# Reading a Helical Interface on RecR

The target is the recombination protein RecR from an unclassified member of the Spirochaetota, a protein that takes part in DNA repair. The binder is a minibinder of 87 residues.

Target sequence: MTTPSVYLDRVTKELSKLPGIGHKSASRIAFHLLKMGKPDVENIAASLIDLKNNIRACAECGGISDSEICSLCSDTGRERDVLCVVEGARDVLNIEASGEFKGRYHVLSGLISPLDGIGPEDLNISTLVKKCAAGGFEEIIMALSPTIEGDATTLYVASLISPFGIKVTRIAHGLPVGCDLEYVDCATIAKSIEGRVRI

Starting binder sequence: QDDFDDIMENVLEIADLLADRYREYHHLDDEVYDEIQEILEEVEEEFEEHDDFDEIEKELKELAEQTENPVVREFLAYFIWFFRWLQ

The site poses a mixed chemical problem. Target residues I112, P114, L115, P120, I148, A152, L155 and Y156 offer a largely apolar surface, which rewards side chains that shed water easily. Around it lie charges of both signs: the target's E121, E149 and D151 are acidic, while R170 and K191 are basic. A binder has to fill the greasy part without placing the wrong charge at the rim.

The starting binder, our first template, meets this surface with helix 1, helix 4 and the short loop after helix 4. No binding has been measured for anything described here: structures and outcomes alike are computed. Each mutant is compared with the template of the moment, and a mutant that is predicted to do better becomes the next template.

## Helix 1 over L155 and I148

Position 14 of the binder lies on helix 1, where I14 packs against the target's L155. The first mutant carries I14Q, and it is predicted to bind worse. Q14 leaves L155 and rests on S159 instead, while the binder's F82 picks up Y156. A likely reason is that a polar amide replaces an apolar side chain beside a leucine. The template stays.

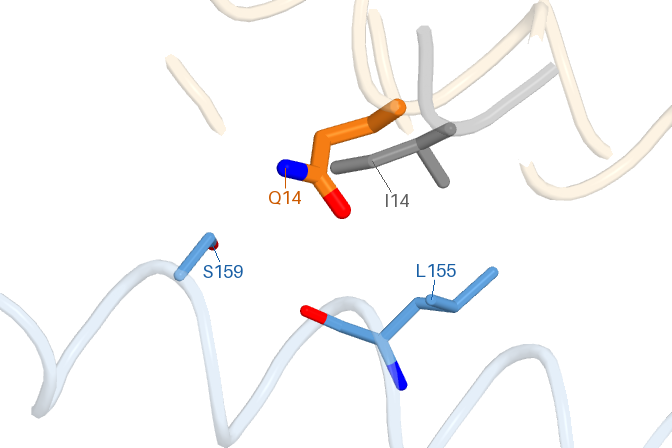
I14Q on the binder, with the old side chain in gray, the new one in orange and target residues L155 and S159 in blue. Each close-up shows one of several predicted models, with close polar atoms joined by dashes; only those that persist from model to model count as bonds in the text.

The next mutant combines I14H and H26W on helix 1 with F82L on helix 4 and L86M in the loop. Computed binding goes down sharply. In the template, I14 meets L155, F82 meets A152, L86 meets Y156 and H26 only grazes I148. The mutant's placement is too uncertain to read new contacts, so the blame cannot be divided among the four replacements. The template is kept.

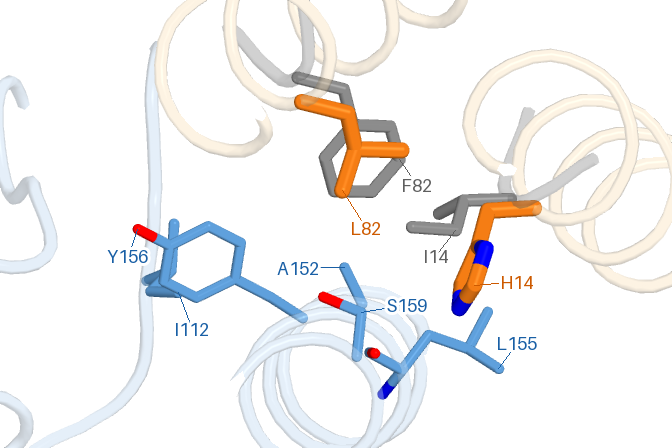
I14H and F82L on the binder, beside target residues I112, A152, L155, Y156 and S159.

Y22, also on helix 1, packs against the target's I148. The mutant Y22R is predicted to bind much worse, and the model gives no trustworthy position for R22. Presumably a charged side chain is poorly suited to an apolar isoleucine. The template is unchanged.

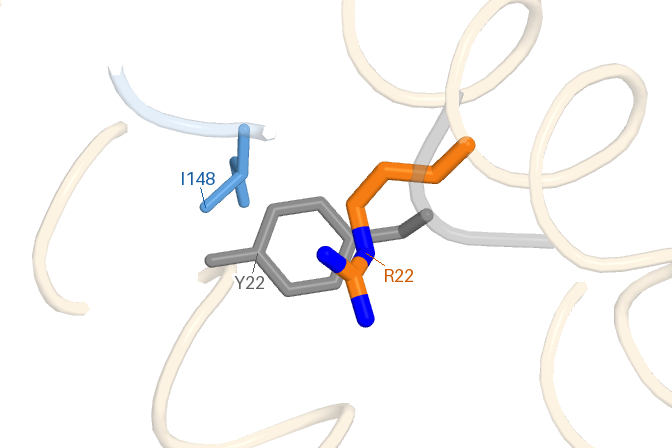
Y22R on the binder, beside target residue I148.

## Helix 4 and the loop beside Y156

On helix 4, F82 covers the target's A152. The mutant F82S is predicted to be damaging. S82 keeps no lasting contact with the target, probably because serine is too small and polar to replace a phenyl ring here. The template stands.

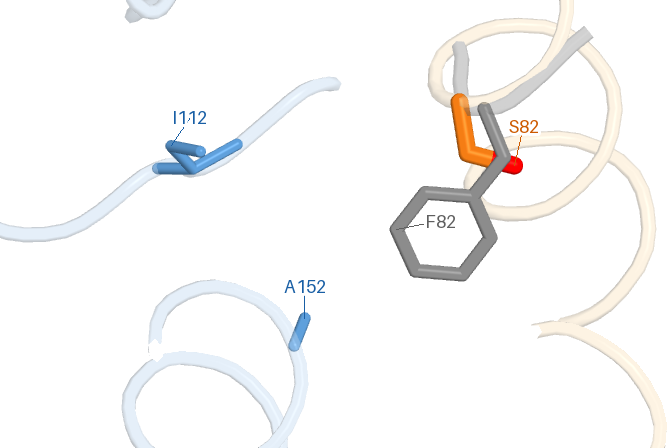
F82S on the binder, beside target residues I112 and A152.

Another mutant joins N10L and I14L on helix 1 to W85L on helix 4 and L86M in the loop. It is predicted to bind far worse. Before the change, W85 lies on P120 and Y156, L86 on Y156 and I14 on L155, while N10 scarcely meets S159. The model cannot place the mutant reliably, so the contacts do not say which replacement matters. The template carries on.

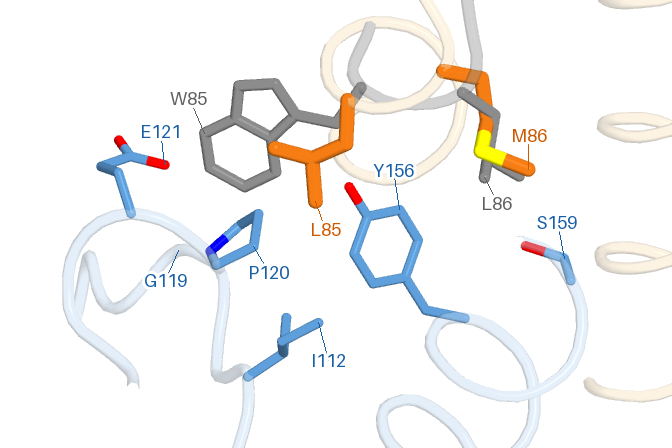
W85L and L86M on the binder, beside target residues I112, G119, P120, E121, Y156 and S159.

## The outer edge of helix 1

H26 sits on helix 1 at the margin of the interface, only brushing the target's I148. The mutant H26Y is predicted to bind better and becomes the template. Y26 itself still only brushes I148. The new contacts appear on helix 4, where A77 reaches P114, W81 reaches I118 and F82 reaches Y156. Why a change on helix 1 should bring these is not clear from the contacts.

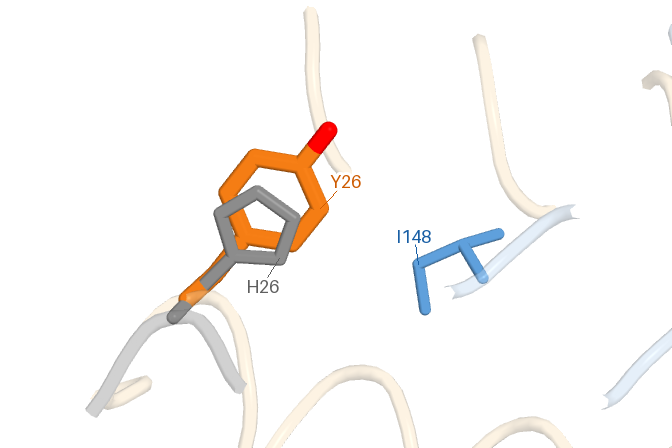
H26Y on the binder, beside target residue I148.

R21, on helix 1, packs on the target's D151 but also lies near the basic R170 and K191. The mutant R21K is predicted to be tolerated, with computed binding essentially unchanged. K21 keeps both the contact with D151 and the two basic neighbors. The simplest inference is that the positive charge is what the two side chains share. The template, with R21, remains.

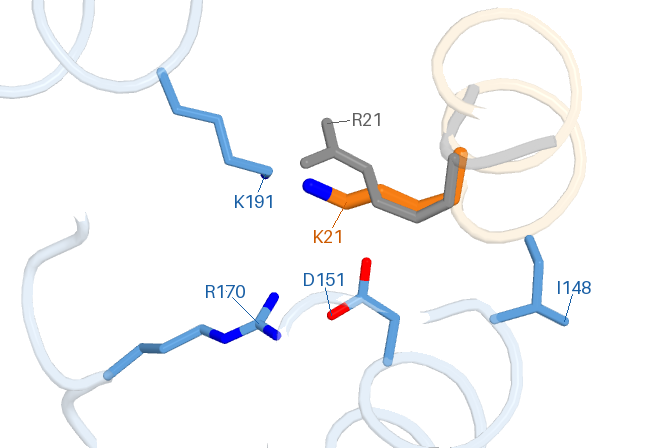
R21K on the binder, beside target residues I148, D151, R170 and K191.

N10, near the start of helix 1, barely meets the target's S159. The mutant N10L is predicted to bind far worse, although L10 packs on S159 more fully than N10 did. Elsewhere, I14 loses S159, L18 loses A152 and A77 loses P114. The local gain may come at the expense of these neighbors, but the contacts alone do not explain so large a drop. The template is retained.

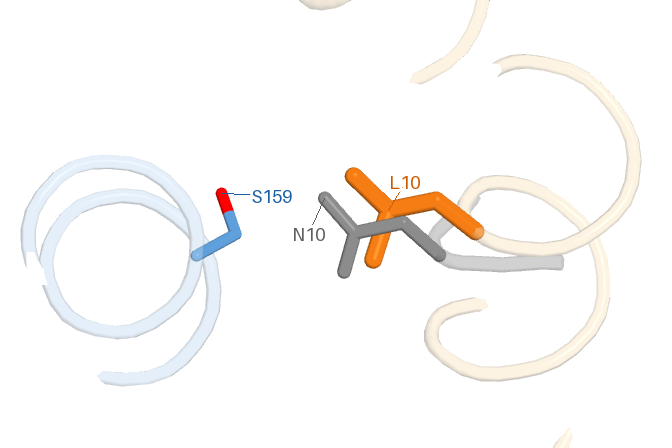
N10L on the binder, beside target residue S159.

## The center of helix 4 and its end

Y78 sits in the middle of the helix 4 contact surface, packing on the target's I112, P114, I148 and A152. For the mutant Y78E, computed binding goes down steeply, and no reliable placement of E78 emerges. An acidic side chain probably fits badly among apolar residues, with the target's E149 also close by. The template does not change.

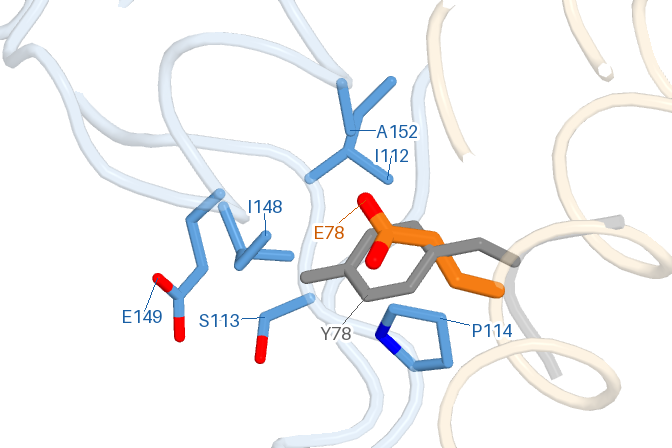
Y78E on the binder, laid onto the earlier design's pose, beside target residues I112, S113, P114, I148, E149 and A152.

L86 lies in the loop after helix 4, against the target's Y156. The mutant L86V is predicted to bind worse. V86 holds no stable contact with the target, perhaps because the shorter side chain cannot cover Y156 as leucine does. The template persists.

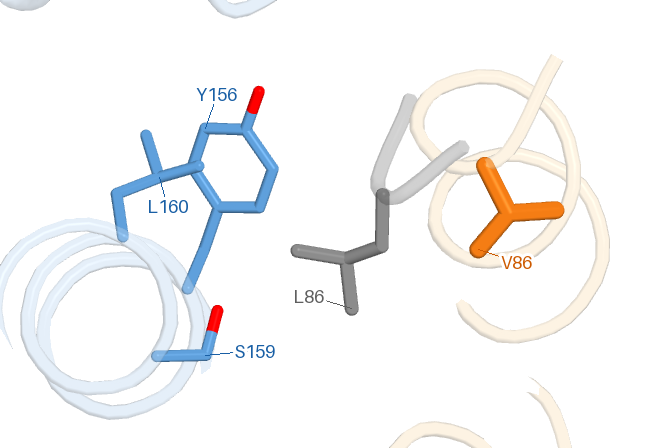
L86V on the binder, beside target residues Y156, S159 and L160.

W85, near the end of helix 4, packs on the target's P120, E121 and Y156. The mutant W85H is predicted to be advantageous, and it is the new template. H85 gives up E121 but keeps P120 and Y156, and the backbone of residue 85 now hydrogen-bonds to Y156. Nearby, E24 and Y25 reach A187 and W81 reaches I112, while I14 loses S159, A77 loses P114 and W81 loses I118. A smaller aromatic ring seems sufficient here, though the mixed contact changes leave the cause open.

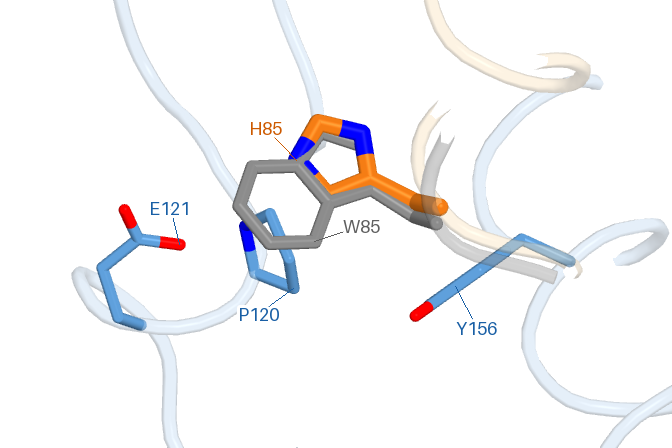
W85H on the binder, beside target residues P120, E121 and Y156.

## Helix 1 between I148 and D151

Position 22 returns with the mutant Y22K, which is predicted to bind far worse. Y22 packs on the target's I148, whereas K22 has no position the model trusts. As with arginine at this site, a positive charge facing an apolar side chain is the likely difficulty. The template holds.

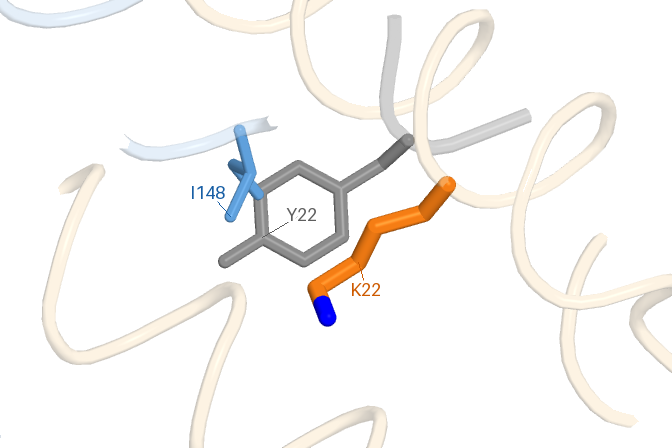
Y22K on the binder, beside target residue I148.

A further mutant brings together R21N and Y25W on helix 1 with A77S and Y78W on helix 4. It is predicted to be severely damaging. N21 exchanges a salt bridge with D151 for a hydrogen bond. W25 keeps P146, K191 and a hydrogen bond to D151 and adds H173, but loses T147, I148, A187 and the hydrogen bonds to K191 and to the backbone of P146. S77 loses its light touch on P114 and L115, while W78 keeps its apolar partners and adds I112 and E149. The lost polar contacts may contribute, but no single replacement can be held responsible. The template stays in place.

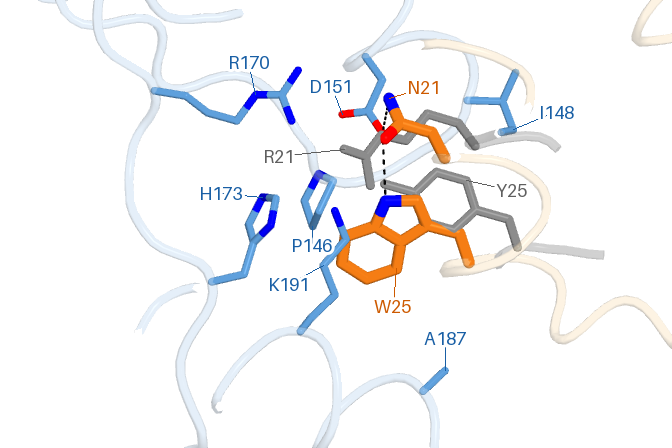
Y25W and R21N on the binder, beside target residues P146, I148, D151, R170, H173, A187 and K191.

A77, on helix 4, lightly touches the target's P114 and L115. The mutant A77M is predicted to be tolerated, leaving computed binding about level. M77 packs on both residues, yet Y25 loses A187 and its hydrogen bond to K191. The apolar gain may be offset by those losses. The template continues with A77.

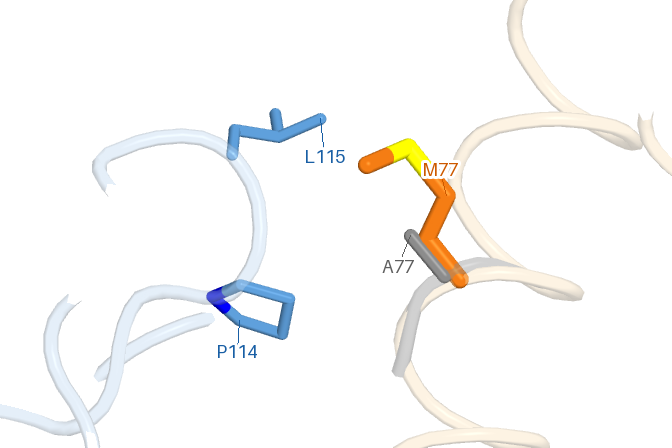
A77M on the binder, beside target residues P114 and L115.

The mutant Y22I places a neutral, apolar side chain over the target's I148. Its computed binding is about the same as the template's. I22 keeps I148, while I14 gains S159, L18 gains D151 and Y78 gains E149. Against that, Y25 loses its packing on P146 and its hydrogen bond to that residue's backbone, and E24 loses A187. An apolar side chain evidently suits I148 in the model, even without an aromatic ring. The template is not replaced.

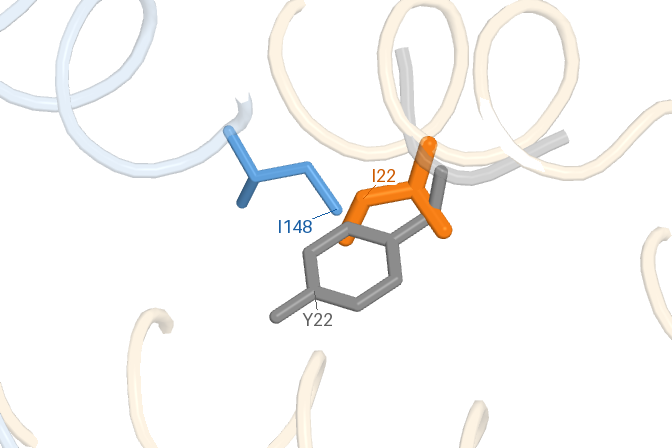
Y22I on the binder, beside target residue I148.

## Both helices together

One mutant combines Y22F and Y25R on helix 1, Q37L on helix 2 and W81I on helix 4. It is predicted to bind better and becomes the template. F22 still packs on I148. R25 keeps P146, T147, I148 and the hydrogen bond to the backbone of P146; it trades its hydrogen bond to D151 for a salt bridge, leaves A187 and K191, and comes near the basic R170. I81 keeps I112, P114 and P120 but drops G119 and Y156. L37, like Q37, has no lasting target contact. Elsewhere, E24 forms a salt bridge with K191, while residue 85 loses its backbone hydrogen bond to Y156. Better charge pairing is a plausible reason, but the four replacements are not separated.

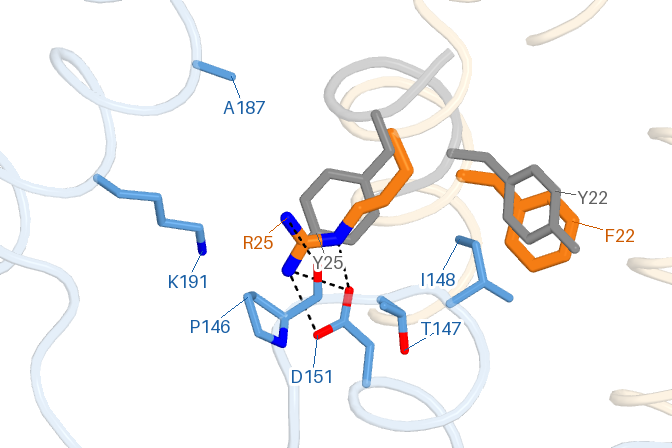
Y25R and Y22F on the binder, beside target residues P146, T147, I148, D151, A187 and K191.

The next mutant carries I14V, L18M and E24R on helix 1 with L86Q in the loop. It is predicted to bind far worse. V14 only skims L155 and S159, whereas M18 keeps A152 and L155. R24 gives up K191 for a salt bridge with E194, and Q86 replaces packing on Y156 and L160 with a hydrogen bond to S159. Reduced apolar contact may be part of the cause, but the shares remain unknown. The template is untouched.

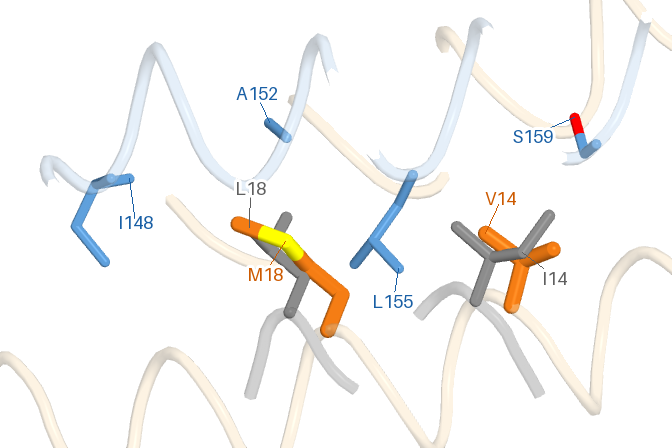
L18M and I14V on the binder, beside target residues I148, A152, L155 and S159.

Another mutant joins R21S on helix 1, E48R on helix 2, H85N on helix 4 and L86M in the loop. As a set they are predicted to be tolerated, with no clear change in computed binding. S21 keeps D151 through packing and a hydrogen bond, R48 has no steady target contact, N85 keeps Y156 but loses P120, and M86 merely grazes S159. Gains and losses may cancel, though the contacts cannot show it. The template remains as it was.

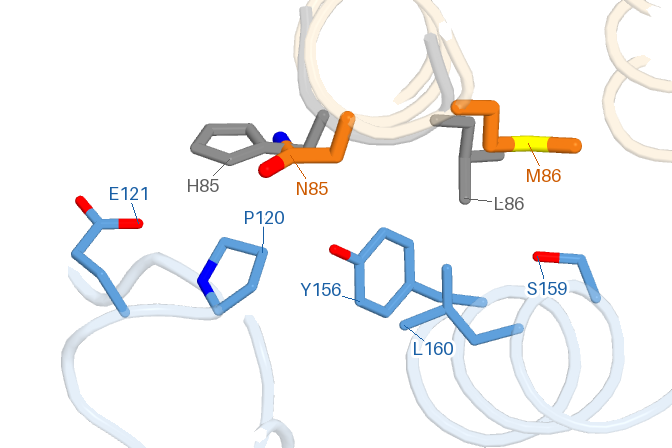
H85N and L86M on the binder, beside target residues P120, E121, Y156, S159 and L160.

## The resulting interface

The best design is therefore the template carrying H26Y, W85H, Y22F, Y25R, Q37L and W81I. It is predicted to bind far better than the starting binder, and the model is confident in its computed interface.

Final binder sequence: QDDFDDIMENVLEIADLLADRFRERYHLDDEVYDEILEILEEVEEEFEEHDDFDEIEKELKELAEQTENPVVREFLAYFIIFFRHLQ

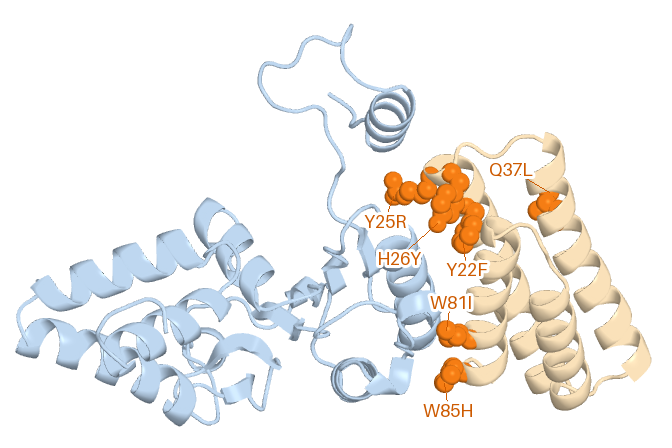
The whole final complex, with the target in pale blue, the binder in pale orange and the side chains that differ from the start as orange spheres.

## What this target wants from a binder

The predictions favor an apolar core flanked by matched charges. On helix 1, position 14 favors isoleucine over glutamine against L155 and S159. Position 22 needs a neutral side chain over I148: isoleucine matches tyrosine, phenylalanine appears in a successful group, and lysine and arginine are best avoided. Leucine at position 10 is also disfavored, despite its added contact.

On helix 4, the predictions favor keeping an aromatic side chain at position 82 rather than serine, and avoiding an acid at position 78. Histidine is preferred to tryptophan at position 85, while alanine and methionine are about equal at position 77. In the loop, leucine at position 86 is favored over valine beside Y156.

At the charged rim, either arginine or lysine serves at position 21, near D151. Arginine at position 25 pairs with D151 and glutamate at position 24 with K191, but the evidence for both comes from grouped replacements. The same doubt applies to isoleucine at position 81 and leucine at position 37. Tyrosine at position 26 is favored on its own, though its contacts do not say why.